The binder covered a largely helical patch on a P-II family nitrogen regulator, a surface rich in charged side chains, with an exposed leucine among them and the start of the chain nearby. Every structure and outcome described here was computed, not measured.

Target sequence: MEPKGYVLFIVLSNAKNLKTVLKCLKSFNITGATVMDSVGSANLYSMDDIYIPMIASSMRNLDYSSTHGKTVFSVIKDEDTVLKVMDKIEHALNIDIKNLGKGIMFTVPIYSMKGLIEHQ

Starting binder, a nanobody numbered sequentially along its chain: EVQLVESGGGLVQTGDSLRLSCAASGSISSYSRLAWFRQAPGKQRELVARVTPTDRTDYADFAKVRFTISRDTAKQTVYLQMSSLRPEDTAVYYCAVERRGVLYWGQGTQVTVSS

In silico complex, binder last:
Amino acid sequence: MEPKGYVLFIVLSNAKNLKTVLKCLKSFNITGATVMDSVGSANLYSMDDIYIPMIASSMRNLDYSSTHGKTVFSVIKDEDTVLKVMDKIEHALNIDIKNLGKGIMFTVPIYSMKGLIEHQ
Amino acid sequence: EVQLVESGGGLVQTGDSLRLSCAASGSISSYSRLAWFRQAPGKQRELVARVTPTDRTDYADFAKVRFTISRDTAKQTVYLQMSSLRPEDTAVYYCAVERRGVLYWGQGTQVTVSS
């Protein structure tokens, strides 16, 4: 049974790479990607190991957005397109990989999906 | 489940050109990597060239100037154009593809370059 499509996930530990990823997606006419804030669990375990009594105001003083990565996902129906998109993103982010930027990209097959009404 | 058939090998003379072909049983648009390897007698199999889904290419040092990898998605075929052949290019040449994380090999085609 062939999948109905693929969800491409791109997990970025460095938010500076978000613009590059979105440009790659746009070059394949993929404009419906979802961008989420994300935090690697290694950072959370480190905070747990160095526990200080949690005061909400103290946590709010941290620049929360500067310590988080981004996760991008998009639905792509065609396997050929998914492979090309992944190849282009892999190539565009090689500097980040060489600097141990700690990211991952993977696909999940979709067995079924329901979409929104077509727009002209 | 992927079947690969190489052709185009044979006996040639030093300086000759030769084009190898690899016909795939499925759509080569579904392969994440396509490559040629070679294995000379008594040596380990080594990468010759590979091509990515966006048609980026990588070559072994010995191949960079003399060999060209390409693909034709309409014919489901991967090519290796070899020029300025030398006796040390004598080997069995294998087509290889990667699909969904699995590496598949052809049976190989013999290339023999006489001095």

In the starting model, the binder's CDR2 loop (T52, P53, T54 and R56) gathered around target D87. S29 in CDR1 rested against target D80, and R100 in CDR3 reached target E2 and E79. Each candidate was built from the best design so far, called the reference, and compared with it. Mutated positions always belong to the binder, and the residues they touched to the target.

The first candidate combined Y31V, T52I and R56H. Y31 had grazed L83, T52 had hydrogen-bonded to D87, and R56 had formed a salt bridge with D87 while lying against H91. The modelled interface deteriorated sharply, and no reliable pose emerged. Isoleucine cannot donate a side-chain hydrogen bond and histidine is mostly neutral, so D87 probably lost its partners.

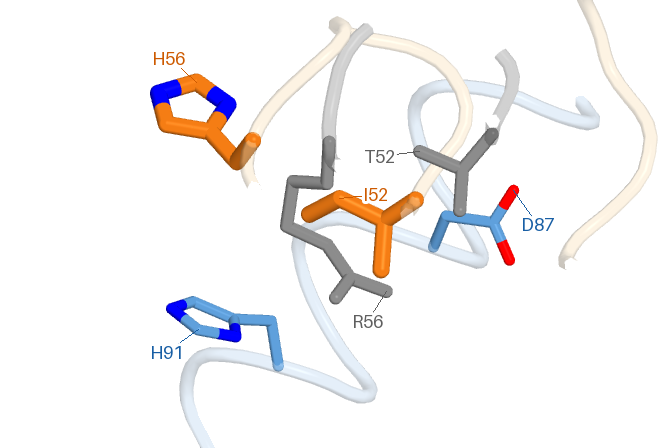
T52I and R56H beside target D87 and H91, with old side chains gray, new ones orange and target residues blue. These views use one predicted model apiece and draw its polar contacts as dashes; a bond that most other predictions lack is treated as absent in the text.

S30G and T54Y came next. S30 had brushed E79 and L83, while T54 had packed against K84 and D87 and made side-chain and backbone hydrogen bonds with D87. The modelled interface deteriorated greatly, leaving the binder's position uncertain. Tyrosine's hydroxyl probably lay too far out to replace threonine's.

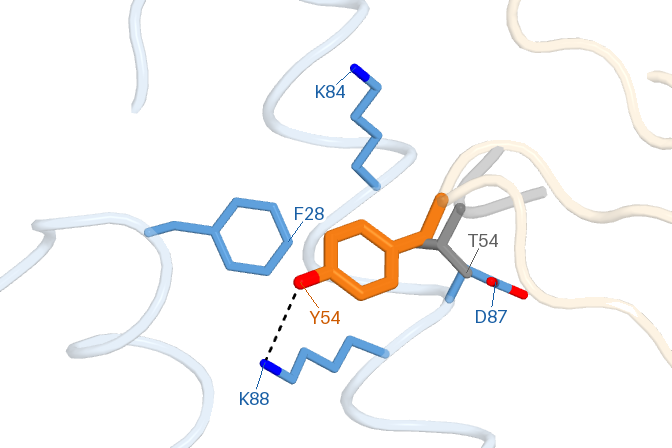
T54Y with target K84, D87 and K88.

Another candidate joined S30Q and Y31F, both at light contacts with L83, to T54H at the D87 contact. A steep deterioration of the modelled interface followed, with no dependable pose. An imidazole ring may have fitted poorly in threonine's place, though its effect was not isolated.

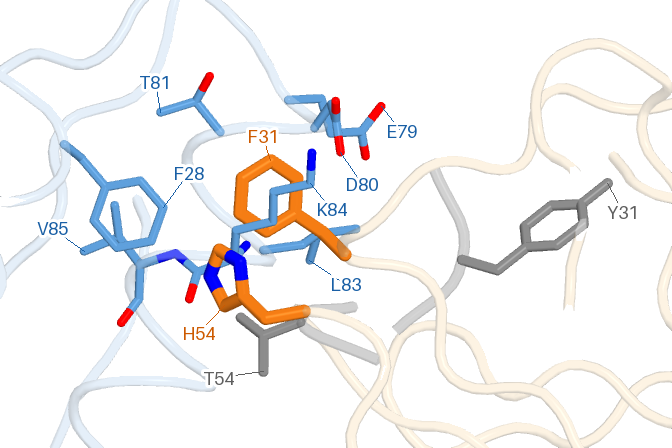
T54H and Y31F overlaid on the reference pose near target L83 and K84.

S29A, T52S and T54I altered the residue resting on D80 and both threonines bonded to D87. The modelled interface deteriorated severely, and the binder could not be placed with confidence. Serine kept a hydroxyl, but isoleucine, although branched like threonine, offered D87 none, a plausible cause.

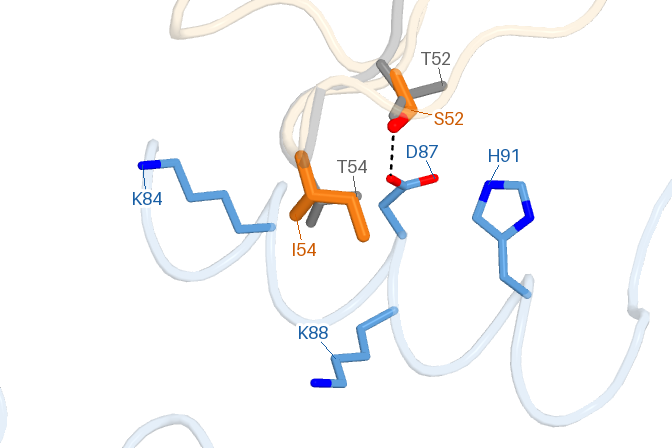
T54I and T52S near target K84 and D87.

S30Y, P53N and R100N replaced a peripheral serine, the proline packed against L83, K84 and D87, and the arginine paired with E2 and E79. Here the modelled interface deteriorated heavily, without a settled pose. Asparagine lacks both proline's rigidity and arginine's charge, and either loss could have mattered.

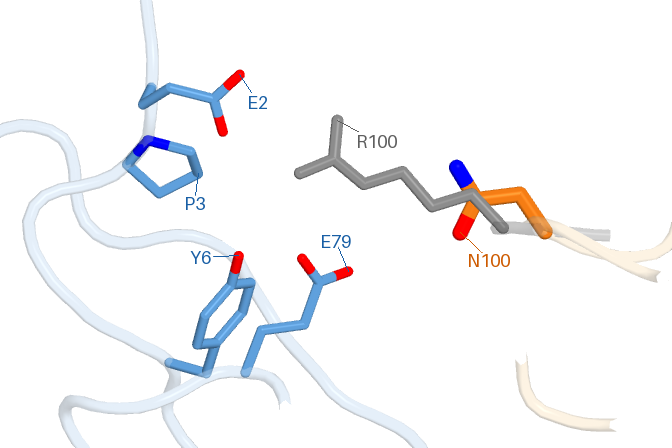
R100N overlaid on the reference pose beside target E2 and E79.

Y31I and R100Y changed the slight touch on L83 and the salt bridges to E2 and E79. The modelled interface deteriorated drastically and yielded no trustworthy pose. A neutral ring was probably a poor substitute for a cation between glutamates.

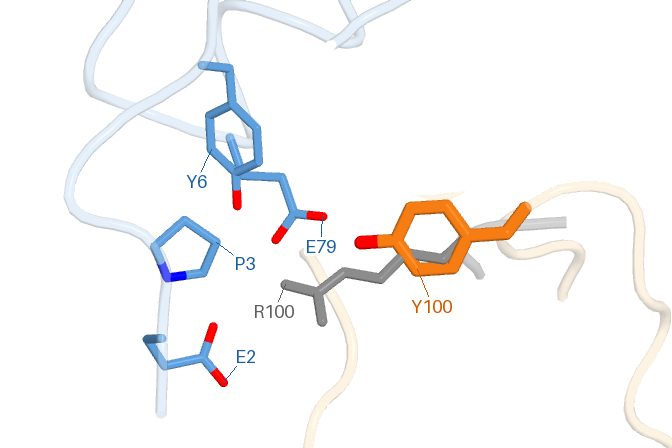
R100Y overlaid on the reference pose near target E2, Y6 and E79.

Y31F and R33K modified CDR1 residues that had only skimmed L83 and E90, respectively. The modelled interface improved, and this candidate became the reference. F31 still grazed L83, while K33 made no lasting contact. The contacts did not explain the gain, and neither mutation could be credited alone.

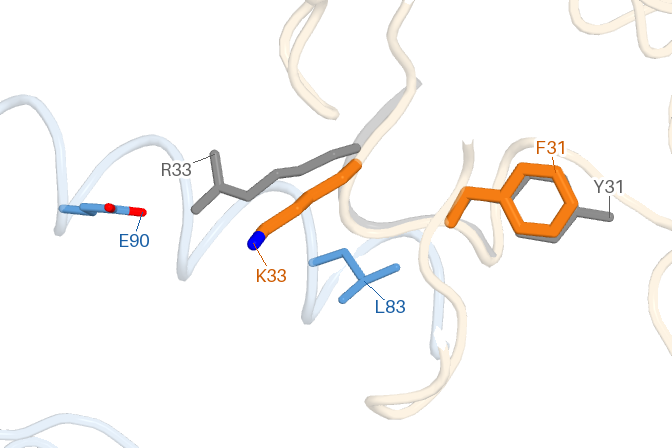
Y31F and R33K with target L83 and E90.

S29D, S30N and T54P changed the serines near D80 and E79 and the threonine bonded to D87. The modelled interface deteriorated badly, with no clear placement. Proline has neither a hydroxyl nor a backbone NH to offer D87, and the new aspartate may have repelled D80.

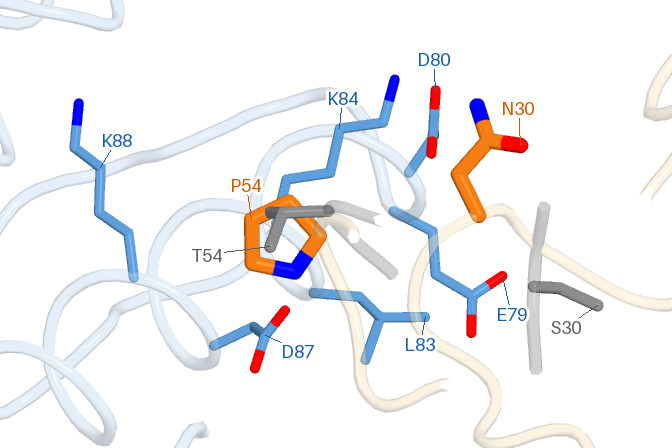
T54P and S30N overlaid on the reference pose near target E79, L83 and D87.

S29K altered the residue against D80, accompanied by L34A in CDR1 and V102R in CDR3, where the old residues had made no steady target contact. The modelled interface improved, and all three mutations passed into the new reference. K29 packed against D80 without forming a salt bridge, and A34 and R102 made no steady contact either. Added positive charge may have suited the acidic patch, but indirect effects on the loops were also possible.

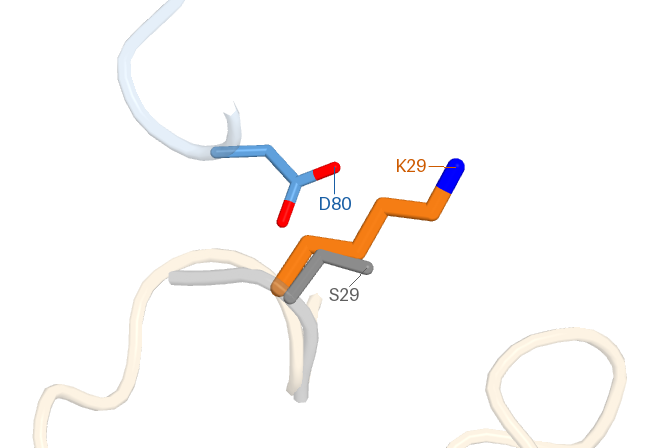
S29K beside target D80.

K29R and T54D then changed the contacts with D80 and with K84 and D87. The result was a large deterioration of the modelled interface and an unresolved pose. Arginine preserved the charge at 29, so suspicion fell mainly on the aspartate, which would confront D87 with a like charge.

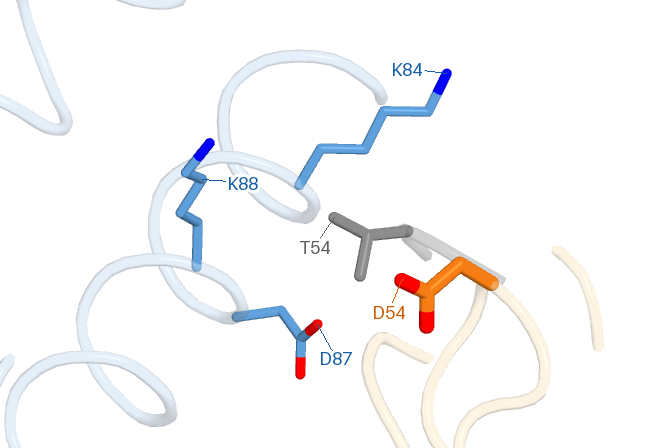
T54D among target K84, D87 and K88.

S30H, F31S and R56K replaced two residues skimming L83 and the arginine spanning D87 and H91. The modelled interface deteriorated sharply, and no convincing pose remained. Lysine kept the charge but not the flat guanidinium group, which may have mattered, as may the loss of the ring at 31.

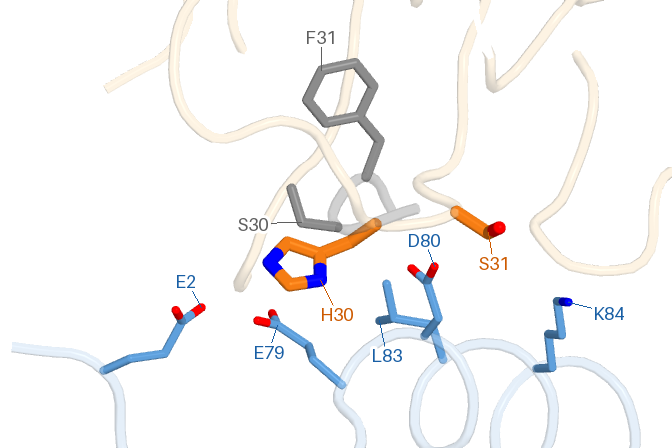
S30H and F31S near target E79, D80 and L83.

K29E, S30M and T54K touched the positions facing D80, E79 and D87. Deterioration of the modelled interface was severe, and the pose was indeterminate. Glutamate probably suited D80 poorly, and lysine, though attracted to aspartate in principle, may have been too long at 54.

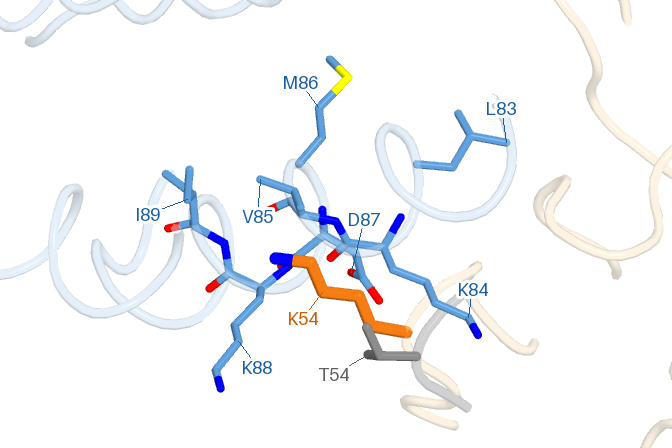
T54K overlaid on the reference pose near target K84, D87 and K88.

F31V and T54W exchanged the ring near L83 and the threonine against K84 and D87. The modelled interface deteriorated greatly, giving no credible pose. Tryptophan likely crowded the helix while removing the hydroxyl.

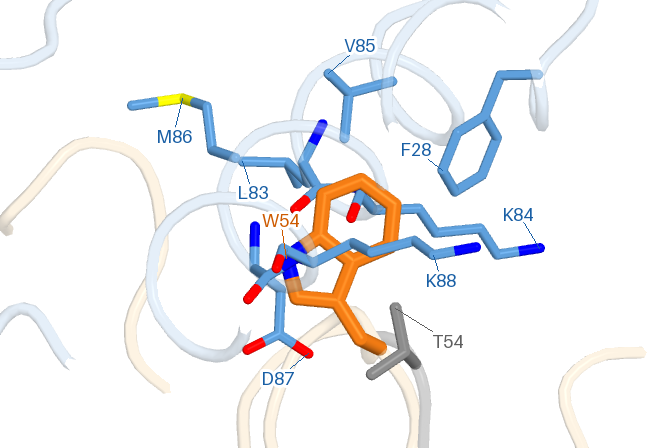
T54W overlaid on the reference pose near target K84 and D87.

K29G and R100S removed the lysine on D80 and the arginine that bridged E2 and E79 and, in this reference, also hydrogen-bonded to Y6. The modelled interface deteriorated steeply, with the binder's placement in doubt. Serine, uncharged like the earlier replacements at 100, presumably could not hold the glutamates.

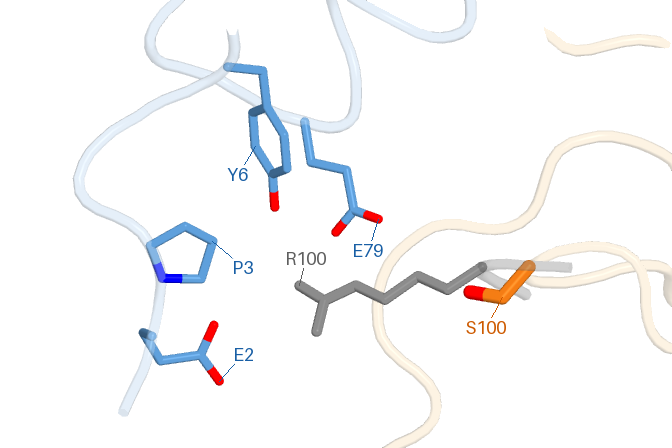
R100S with target E2, Y6 and E79.

K29N, S30W and T52H changed the packing on D80, the light touch on E79 and L83, and a hydrogen bond to D87. The modelled interface deteriorated heavily, although a pose was obtained. N29 hydrogen-bonded to D80 and F31 newly packed against D80 and K84, but W30 made no steady contact and H52 merely lay against D87. The new CDR1 contacts apparently could not offset the losses, notably the bond to D87.

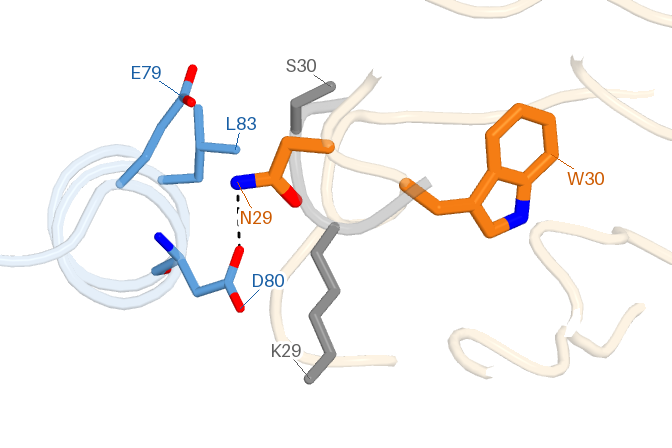
K29N and S30W near target E79, D80 and L83, with the old binder overlaid on the new pose.

S30R, T52N and P53K replaced the serine near E79, a threonine bonded to D87 and the proline against L83 and K84. The modelled interface deteriorated drastically and lacked a reliable pose. Lysine at 53 may have loosened the loop and met repulsion from K84.

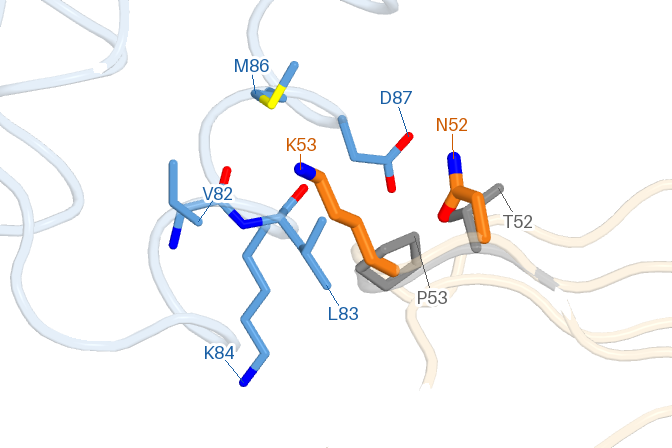
P53K and T52N overlaid on the reference pose near target L83, K84 and D87.

K29L, F31Y and G101N changed the residues on D80 and near L83, along with a CDR3 glycine that had no steady contact. Again the modelled interface deteriorated severely, with no firm pose. Tyrosine had been tolerated in the starting design, so the lost charge at 29 or a constrained backbone beside R100 seemed likelier causes.

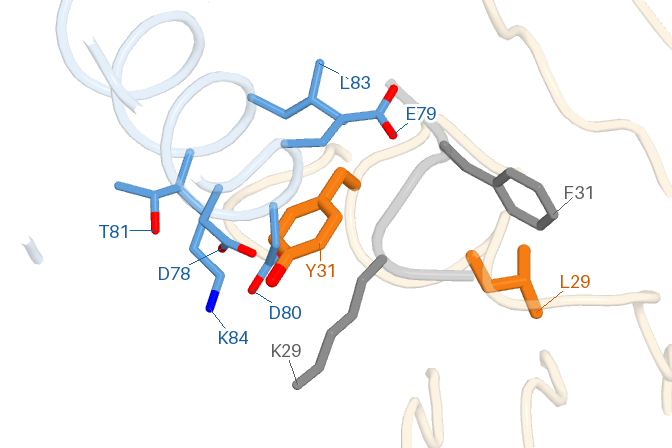
F31Y and K29L overlaid on the reference pose near target D80 and L83.

T54R and R56T swapped a threonine and an arginine that both bonded to D87. The modelled interface deteriorated greatly, and no pose could be trusted. The composition was unchanged, which suggested that D87 needed each group in its particular place.

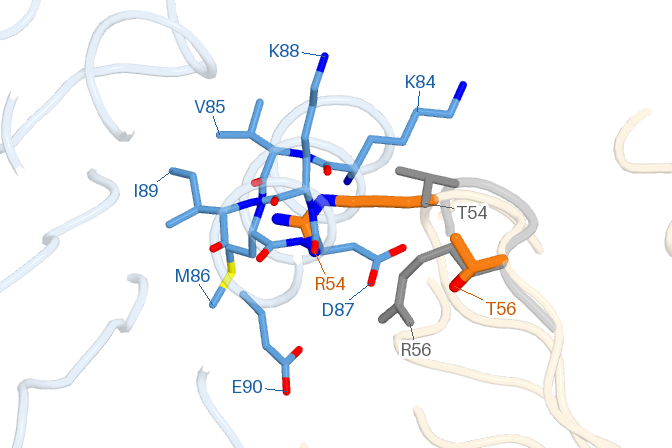
T54R and R56T overlaid on the reference pose near target K84, D87 and K88.

The best design overall carried S29K, Y31F, R33K, L34A and V102R. Its modelled interface was greatly improved over the start, though predicted with only moderate confidence.

Final sequence: EVQLVESGGGLVQTGDSLRLSCAASGSIKSFSKAAWFRQAPGKQRELVARVTPTDRTDYADFAKVRFTISRDTAKQTVYLQMSSLRPEDTAVYYCAVERRGRLYWGQGTQVTVSS

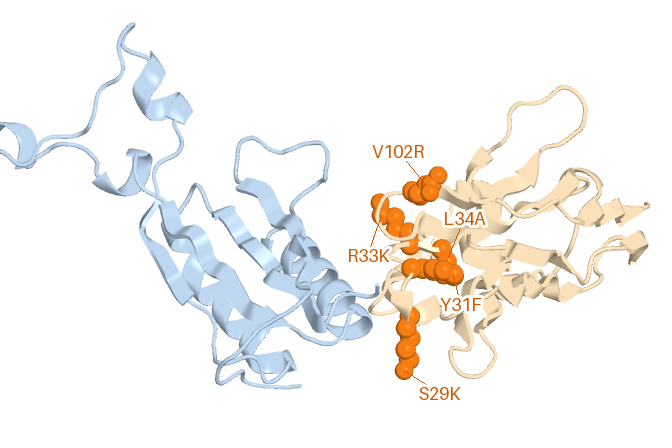
The final complex, with the target pale blue, the binder pale orange and the mutated side chains as orange spheres.

On this target, the predictions favored a binder that surrounded D87 with compact hydrogen-bonding threonines at 52 and 54 and an arginine at 56, which also lay against H91. They favored proline at 53 against L83 and K84, and arginine at 100 to engage E2, E79 and Y6. Gains came at the margins, with phenylalanine at 31 and lysine at 29 among mutations whose separate effects remained unknown.

The predictions argued against bulky, charged or purely hydrophobic replacements at 54, neutral residues at 100 and, less firmly, acidic residues facing D80. Every candidate that altered 52, 53, 54, 56 or 100 fared much worse, as did every one that altered S30. Since mutations always came in groups, the evidence favored preserving this arrangement as a whole more strongly than it established the need for any single side chain.